Researcher: How does the starting nanobody sit on its target, a plasmid mobilization protein from Ruminococcus sp.?

Target: MGENTRTIQLHFYVTEKENEIIKERMKQTEIINLSHYLRKMAISGEIFHLDMTDIKNVSRLLNSCSNNLNQYVRLAHETGSIYETDIEDLNERLTEVAKQFKVILKGFVKLMSMADDN

Starting design: QVQLQESGGGLVQAGGSLRLSCAASGRIPLIFTMGWFRQAPGKEREFVTAIDEIYDSTNYADSVKGRFTISRDNAKNTAYLQMNSLKPEDTAVYYCAGSTALNTRLEGDFDYWGQGTQVTVSS

Computed backbone of the complex, before any changes:
């Protein structure tokens, strides 16, 4: 027998709701064999972890950059700098980056909730 | 630097209500969790309530559940604490706090703190 022969059987129970969810998710793929689907998800799938330290660090950096740009805007205004409009544009772009970061985080949290929820 | 400013504290009789506000100064920072802590004389500062923008969830200490309600205006980065059915035991300095951690109630996770506002509930 080759090393690729499947000889080990795995057993587990699911609720009726869990079975419906598994079948619905399998329909969203091209995989029609349940055993094949389960092997692919277990072997190739990833359990998502949201690292709170990284989120905290990125957020602190974005907040720090925002504070710095605000100071530059004040200085540019007080001195009549020709760069005032450019600095305001950068500040608006940073605000949009922060907004999109929130959208990404909300998406991850929603995905993680669906994976845990029955 | 982002600073939090509390308002709405004061003296109220037992059974009364107060509404606290907490606003962040400056351009809108990334603060995902906003909350309230309180410190009574001679006691350690304790968690009261928090609201998270990302999980869209709220958390309450057991001692205030059903009486206090937290809400947040995310566009303004302002949190509100509605305190109803106040008791003398609620007398404390109330601190607004903000965190870049998600859905936290741990004091050590809060990076931004207000100066505190006194709430006094008389008999």
């Amino acid at each position: 027998m080759g090393e690729n022969t499947r000889t080990i059987q795995l057993h587990f129970y699911v609720t009726e709701k869990e079975n419906e969810i598994i079948k619905e998710r399998m329909k969203q793929t091209e995989i029609i064999n349940l055993s094949h689907y389960l092997r692919k998800m277990a072997i190739s799938g990833e359990i998502f972890h949201l690292d709170m330290t990284d989120i905290k660090n990125v957020s602190r950096l974005l907040n720090s950059c925002s504070n710095n740009l605000n100071q530059y805007v004040r200085l540019a205004h007080e001195t009549g700098s020709i760069y005032e409009t450019d600095i305001e544009d950068l500040n608006e772009r940073l605000t949009e980056v922060a907004k999109q970061f929130k959208v990404i985080l909300k998406g991850f949290v929603k995905l993680m909730s669906m994976a845990d929820d029955n | 630097q982002v600073q939090l400013q509390e308002s709405g504290g004061g003296l109220v009789q037992a059974g009364g209500s107060l509404r606290l506000s907490c606003a962040a100064s400056g351009r809108i920072p990334l603060i995902f969790t906003m909350g309230w802590f309180r410190q009574a004389p001679g006691k350690e500062r304790e968690f009261v309530t928090a609201i998270d923008e990302i999980y869209d969830s709220t958390n309450y200490a057991d001692s205030v559940k059903g009486r206090f309600t937290i809400s947040r205006d995310n566009a303004k980065n302002t949190a509100y604490l509605q305190m109803n059915s106040l008791k003398p035991e609620d007398t404390a300095v109330y601190y607004c706090a903000g965190s870049t951690a998600l859905n936290t109630r741990l004091e050590g996770d809060f990076d931004y703190w207000g100066q505190g506002t006194q709430v006094t509930v008389s008999s």

Modeller: Structures and outcomes here are all computed, not measured, and numbering is sequential along each chain. The nanobody lies against a helical surface. In CDR1, L30 and F32 cover a largely hydrophobic patch including target I55, L62, A98, F101 and L105. In CDR2, E53 forms salt bridges with target K102 and K106, while I54 and Y55 rest against target V109. CDR3 reaches target M52, K56, S59, R60 and N63.

Researcher: What does P29→L do in CDR1?

Modeller: Predicted binding is improved. Proline only grazes target N63, whereas leucine makes a backbone hydrogen bond to it and packs against target S66, L94, T95 and A98. Leucine's reach and freed backbone NH plausibly help. This variant becomes the running best.

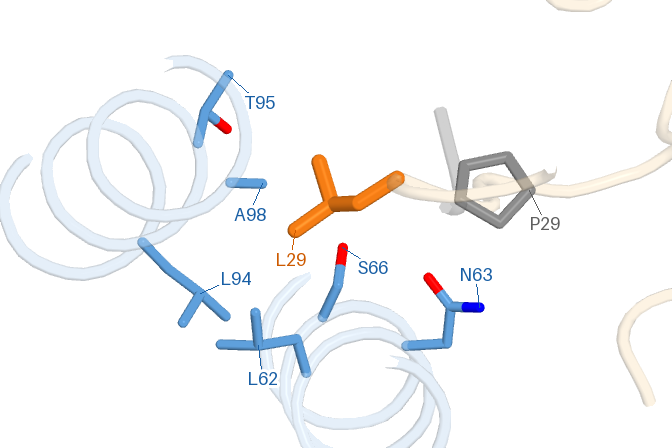
P29→L near target N63, L94 and A98, with the old side chain gray, the new one orange and target residues blue. In every panel, a dashed line is a polar contact in that particular model; the text goes by what most predictions agree on, which may be fewer bonds.

Researcher: And L30→I next door?

Modeller: Predicted binding is essentially unchanged, so L30 stays. Both isomers touch target S59, L62, A98, F101 and K102 and keep a backbone hydrogen bond to N63.

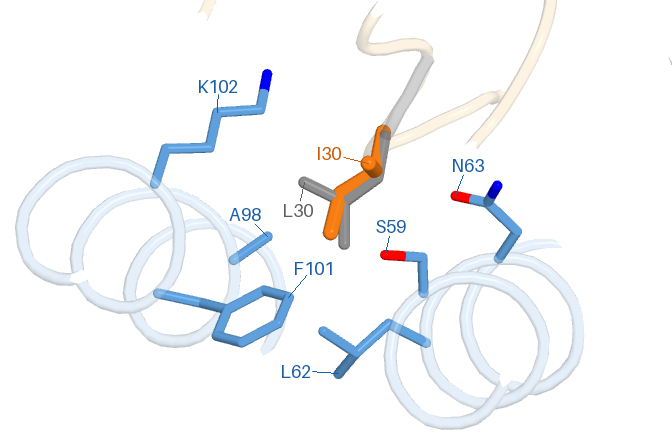
L30→I among target S59, L62, A98 and F101.

Researcher: What about I28→V and F32→K, with L102→A in CDR3?

Modeller: The variant scores far below the running best, with no reliable pose. Binder I28 hardly contacts the target, but lysine brings charge to where F32 meets target I55, F101 and L105, and alanine shortens the side chain touching target M52. Either could be costly.

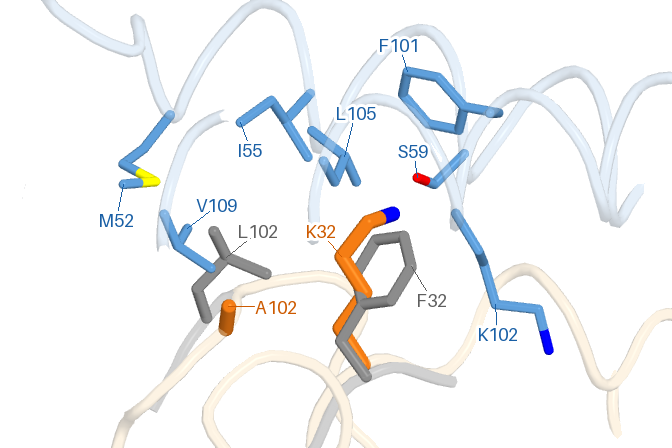
F32→K and L102→A, laid onto the earlier pose, near target M52, I55 and L105.

Researcher: How does L29→F fare?

Modeller: It is predicted to impair binding, so leucine stays. The ring still meets target S66, T95 and A98 but loses L94, and the backbone hydrogen bond shifts from target N63 to K102. Binder T100 and Y112 also lose contacts, suggesting that the bulkier ring unsettles the fit.

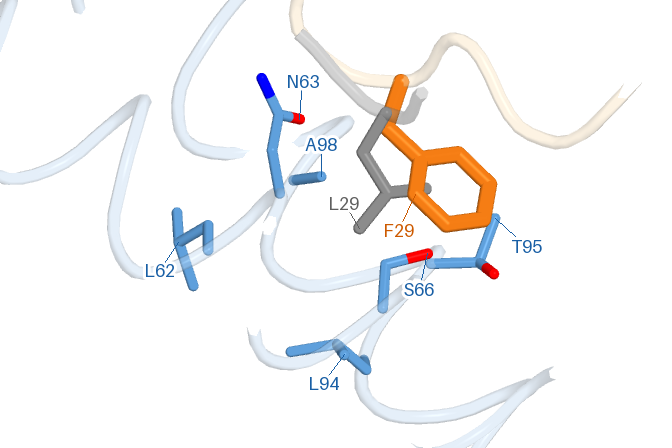
L29→F beside target S66, L94, T95 and A98.

Researcher: Suppose L30→Y comes with T100→L and L102→M in CDR3?

Modeller: Predicted binding is greatly reduced, and the complex cannot be placed confidently. Tyrosine may crowd the space L30 fills by target L62 and A98. The other edits alter residues touching target S59 and M52, so the cause is unresolved.

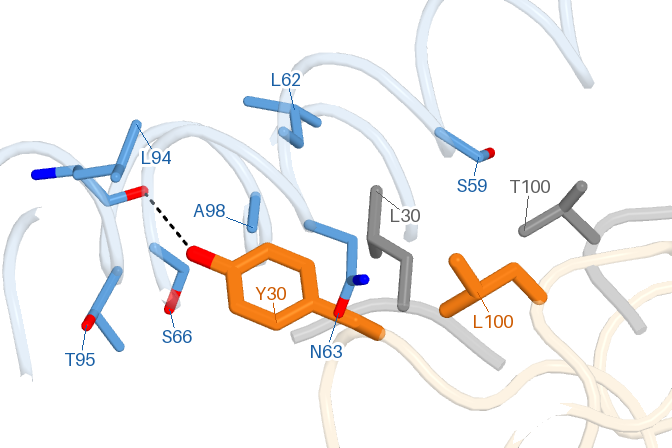
L30→Y and T100→L near target S59, L62 and A98.

Researcher: What of R27→N and L29→K in CDR1, plus Y55→F in CDR2?

Modeller: They score far below the running best, without a dependable pose. Asparagine may be too short for R27's hydrogen bonds to target N91 and T95, lysine puts charge near target L94, and phenylalanine removes a hydroxyl from the ring against target V109. Their effects cannot be separated.

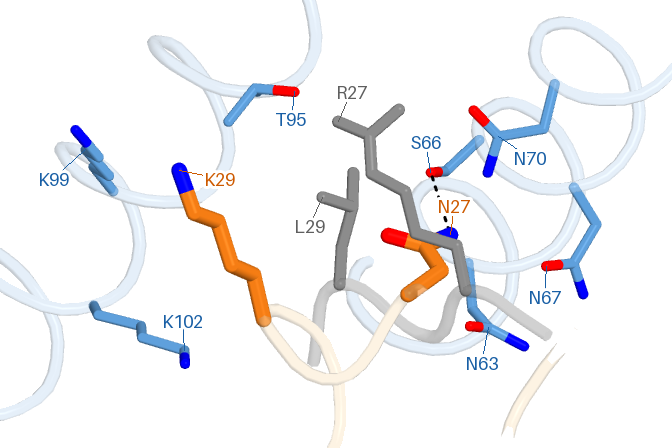
L29→K and R27→N near target S66, N70 and T95.

Researcher: And L30→Q with E53→R?

Modeller: The pair is predicted to impair binding severely, and the pose is uncertain. Glutamine makes a hydrophobic contact polar, while arginine puts positive charge where E53 pairs with target K102 and K106. Both are plausible causes.

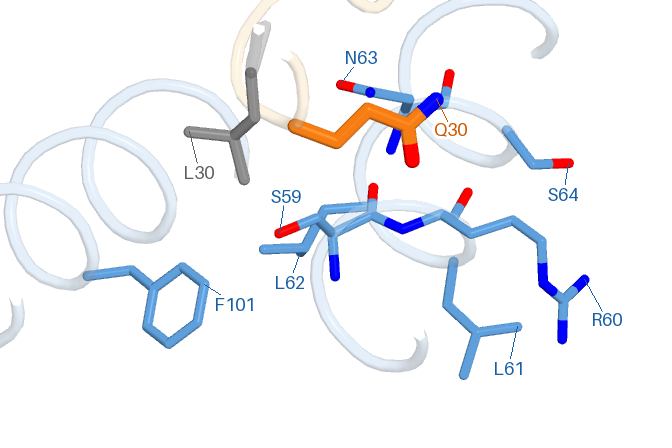
L30→Q, laid onto the earlier pose, near target S59, L62 and F101.

Researcher: What happens with L30→I, L102→F and Y112→F?

Modeller: Predicted binding is improved, and all three enter the running best. Binder L102 touches only target M52, but phenylalanine also reaches I55, L105 and V109. Binder F112 lacks tyrosine's hydrogen bond to target N63, and I30 keeps most of leucine's contacts. Since L30→I alone is neutral, fuller hydrophobic coverage by F102 is the likeliest explanation, though that edit is not isolated.

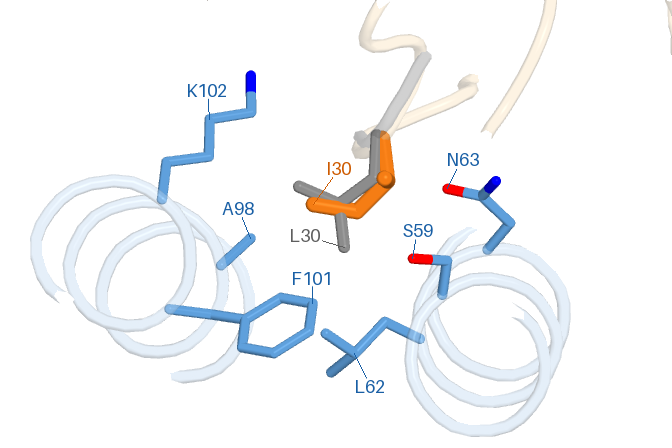
L30→I beside target L62, N63, A98 and K102.

Researcher: From there, what about I30→S, F102→W and F112→E?

Modeller: That variant scores far below the running best and has no trustworthy pose. Serine probably underfills the space by target L62, and tryptophan may be too large between target M52 and V109. Glutamate replaces a ring that only brushes target N63.

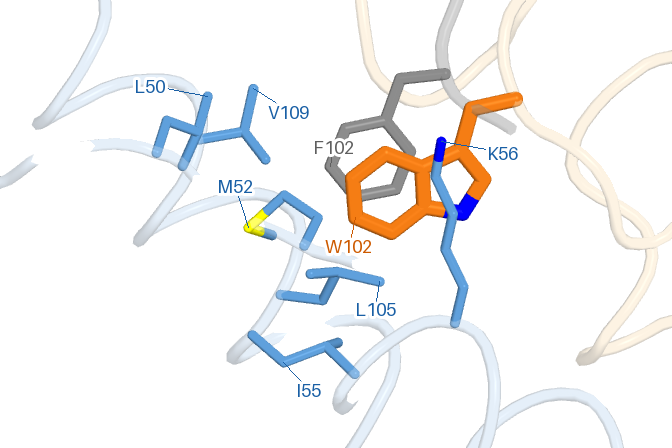
F102→W among target M52, I55, L105 and V109.

Researcher: And Y55→I by itself?

Modeller: Predicted binding is sharply reduced, with no convincing pose. Binder Y55 packs only against target V109, which does not explain so large a loss. Its ring may provide shape or loop support that isoleucine cannot.

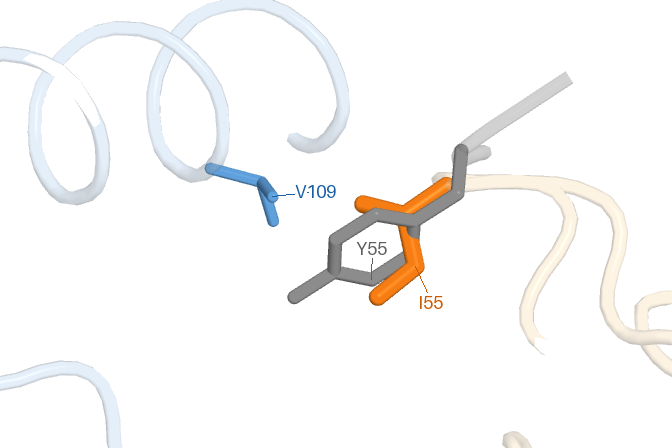
Y55→I next to target V109.

Researcher: How do I28→H, F32→Q and I54→F do?

Modeller: Together they are predicted to impair binding heavily, leaving the pose unresolved. Binder position 28 is peripheral, but glutamine puts a polar group against target I55 and L105. Phenylalanine may also crowd I54's place beside target L105, K106 and V109.

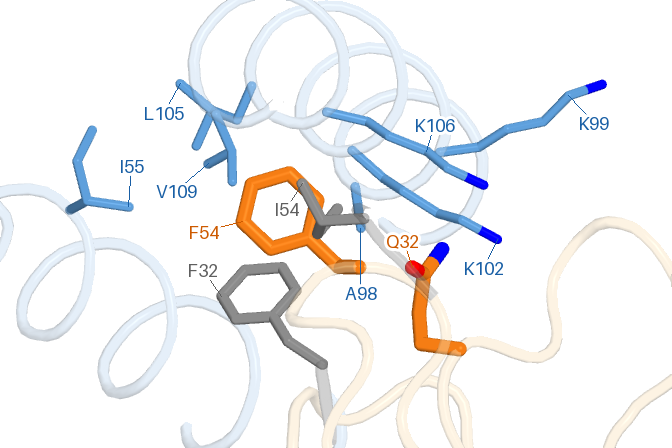
I54→F and F32→Q near target I55, L105 and V109.

Researcher: What about L29→Q and F32→Y, with A101→F in CDR3?

Modeller: Predicted binding is greatly reduced, and no pose is reliable. The first two add polar groups at hydrophobic contacts, near target L94 and I55 respectively. The third adds bulk where alanine scarcely reaches target M52. Any could contribute.

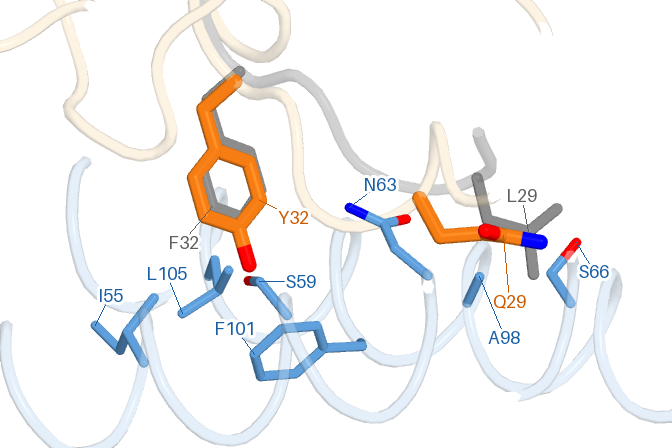
L29→Q and F32→Y, laid onto the earlier pose, near target I55, S66 and A98.

Researcher: And I30→Y, E53→D and D111→Q?

Modeller: They score far below the running best, without a credible pose. Tyrosine again may be too bulky by target L62. Aspartate keeps the charge but may fall short of target K102 and K106. Binder D111 in CDR3 only skims target K56, so its contacts explain little.

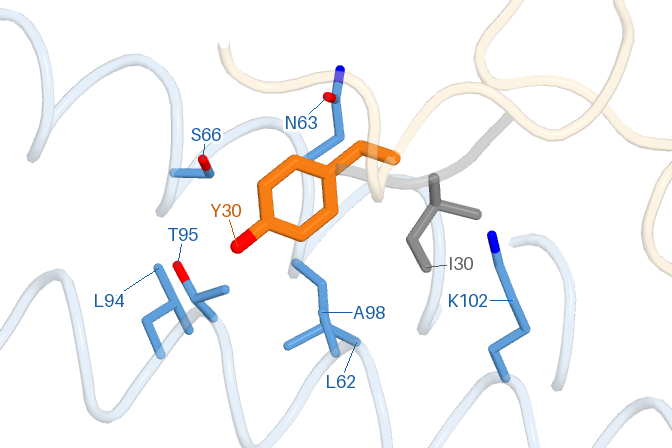
I30→Y near target L62, N63 and A98.

Researcher: What do T100→L and A101→D do?

Modeller: This variant scores above the running best and replaces it. Leucine packs against target S59 as threonine does. Aspartate trades alanine's faint contact with target M52 for packing and a salt bridge with K56, and binder I30 regains target F101. The charge pair plausibly helps, though the edits arrive together.

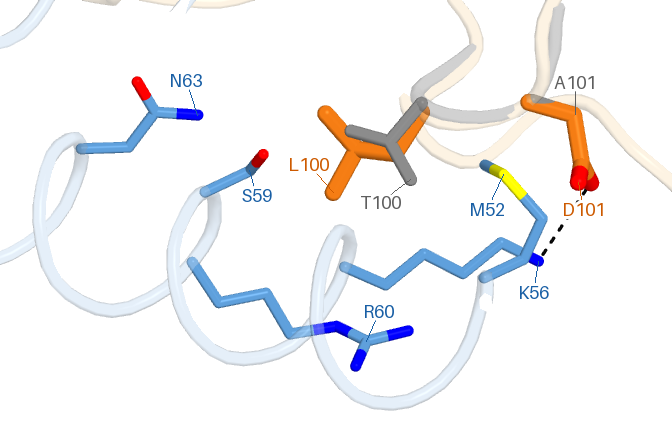
T100→L and A101→D near target K56 and S59, with the old binder laid onto the new pose.

Researcher: And E53→F, with L106→F in CDR3?

Modeller: Predicted binding is greatly reduced, so neither is kept. Phenylalanine loses E53's salt bridges to target K102 and K106 and hardly touches either. Binder R72 now lies near the like-charged target K106, and binder I54 and F102 lose target L105. Binder position 106 makes no consistent contact either way, which points toward E53→F as the cause.

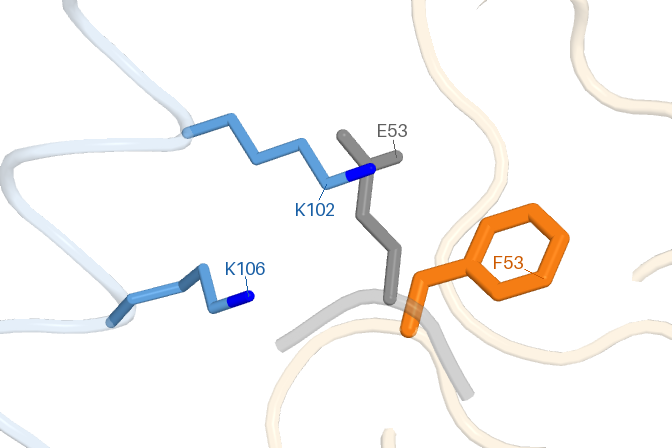
E53→F beside target K102 and K106.

Researcher: Which design comes out best overall?

Modeller: The one carrying P29→L, L30→I, T100→L, A101→D, L102→F and Y112→F. It scores far above the start, with moderate confidence in its predicted interface.

Final design: QVQLQESGGGLVQAGGSLRLSCAASGRILIIFTMGWFRQAPGKEREFVTAIDEIYDSTNYADSVKGRFTISRDNAKNTAYLQMNSLKPEDTAVYYCAGSLDFNTRLEGDFDFWGQGTQVTVSS

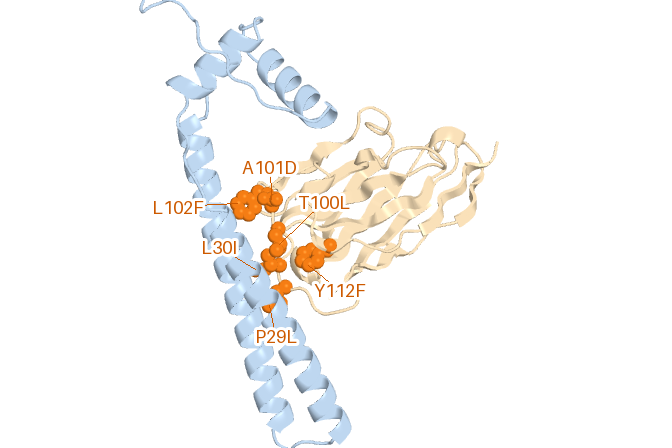
The final complex, with the target pale blue, the binder pale orange and side chains that differ from the start as orange spheres.

Researcher: So what does this target want from a binder?

Modeller: The predictions favor hydrophobic side chains of the right size, flanked by acidic ones. They prefer leucine at binder 29 against target L94 and A98, and leucine or isoleucine at 30 against L62 and F101. Binder F32, I54, Y55 and F102 cover the patch formed by target M52, I55, L105 and V109. Binder E53 and D101 pair with the target's lysines, and R27 hydrogen-bonds to target N91 and T95.

The clearest things to avoid are phenylalanine at binder 29 and isoleucine at 55. Evidence from combined edits also argues, less firmly, against polar or bulkier residues at binder 30 and 32, polar ones at 29, tryptophan at 102, and replacing E53.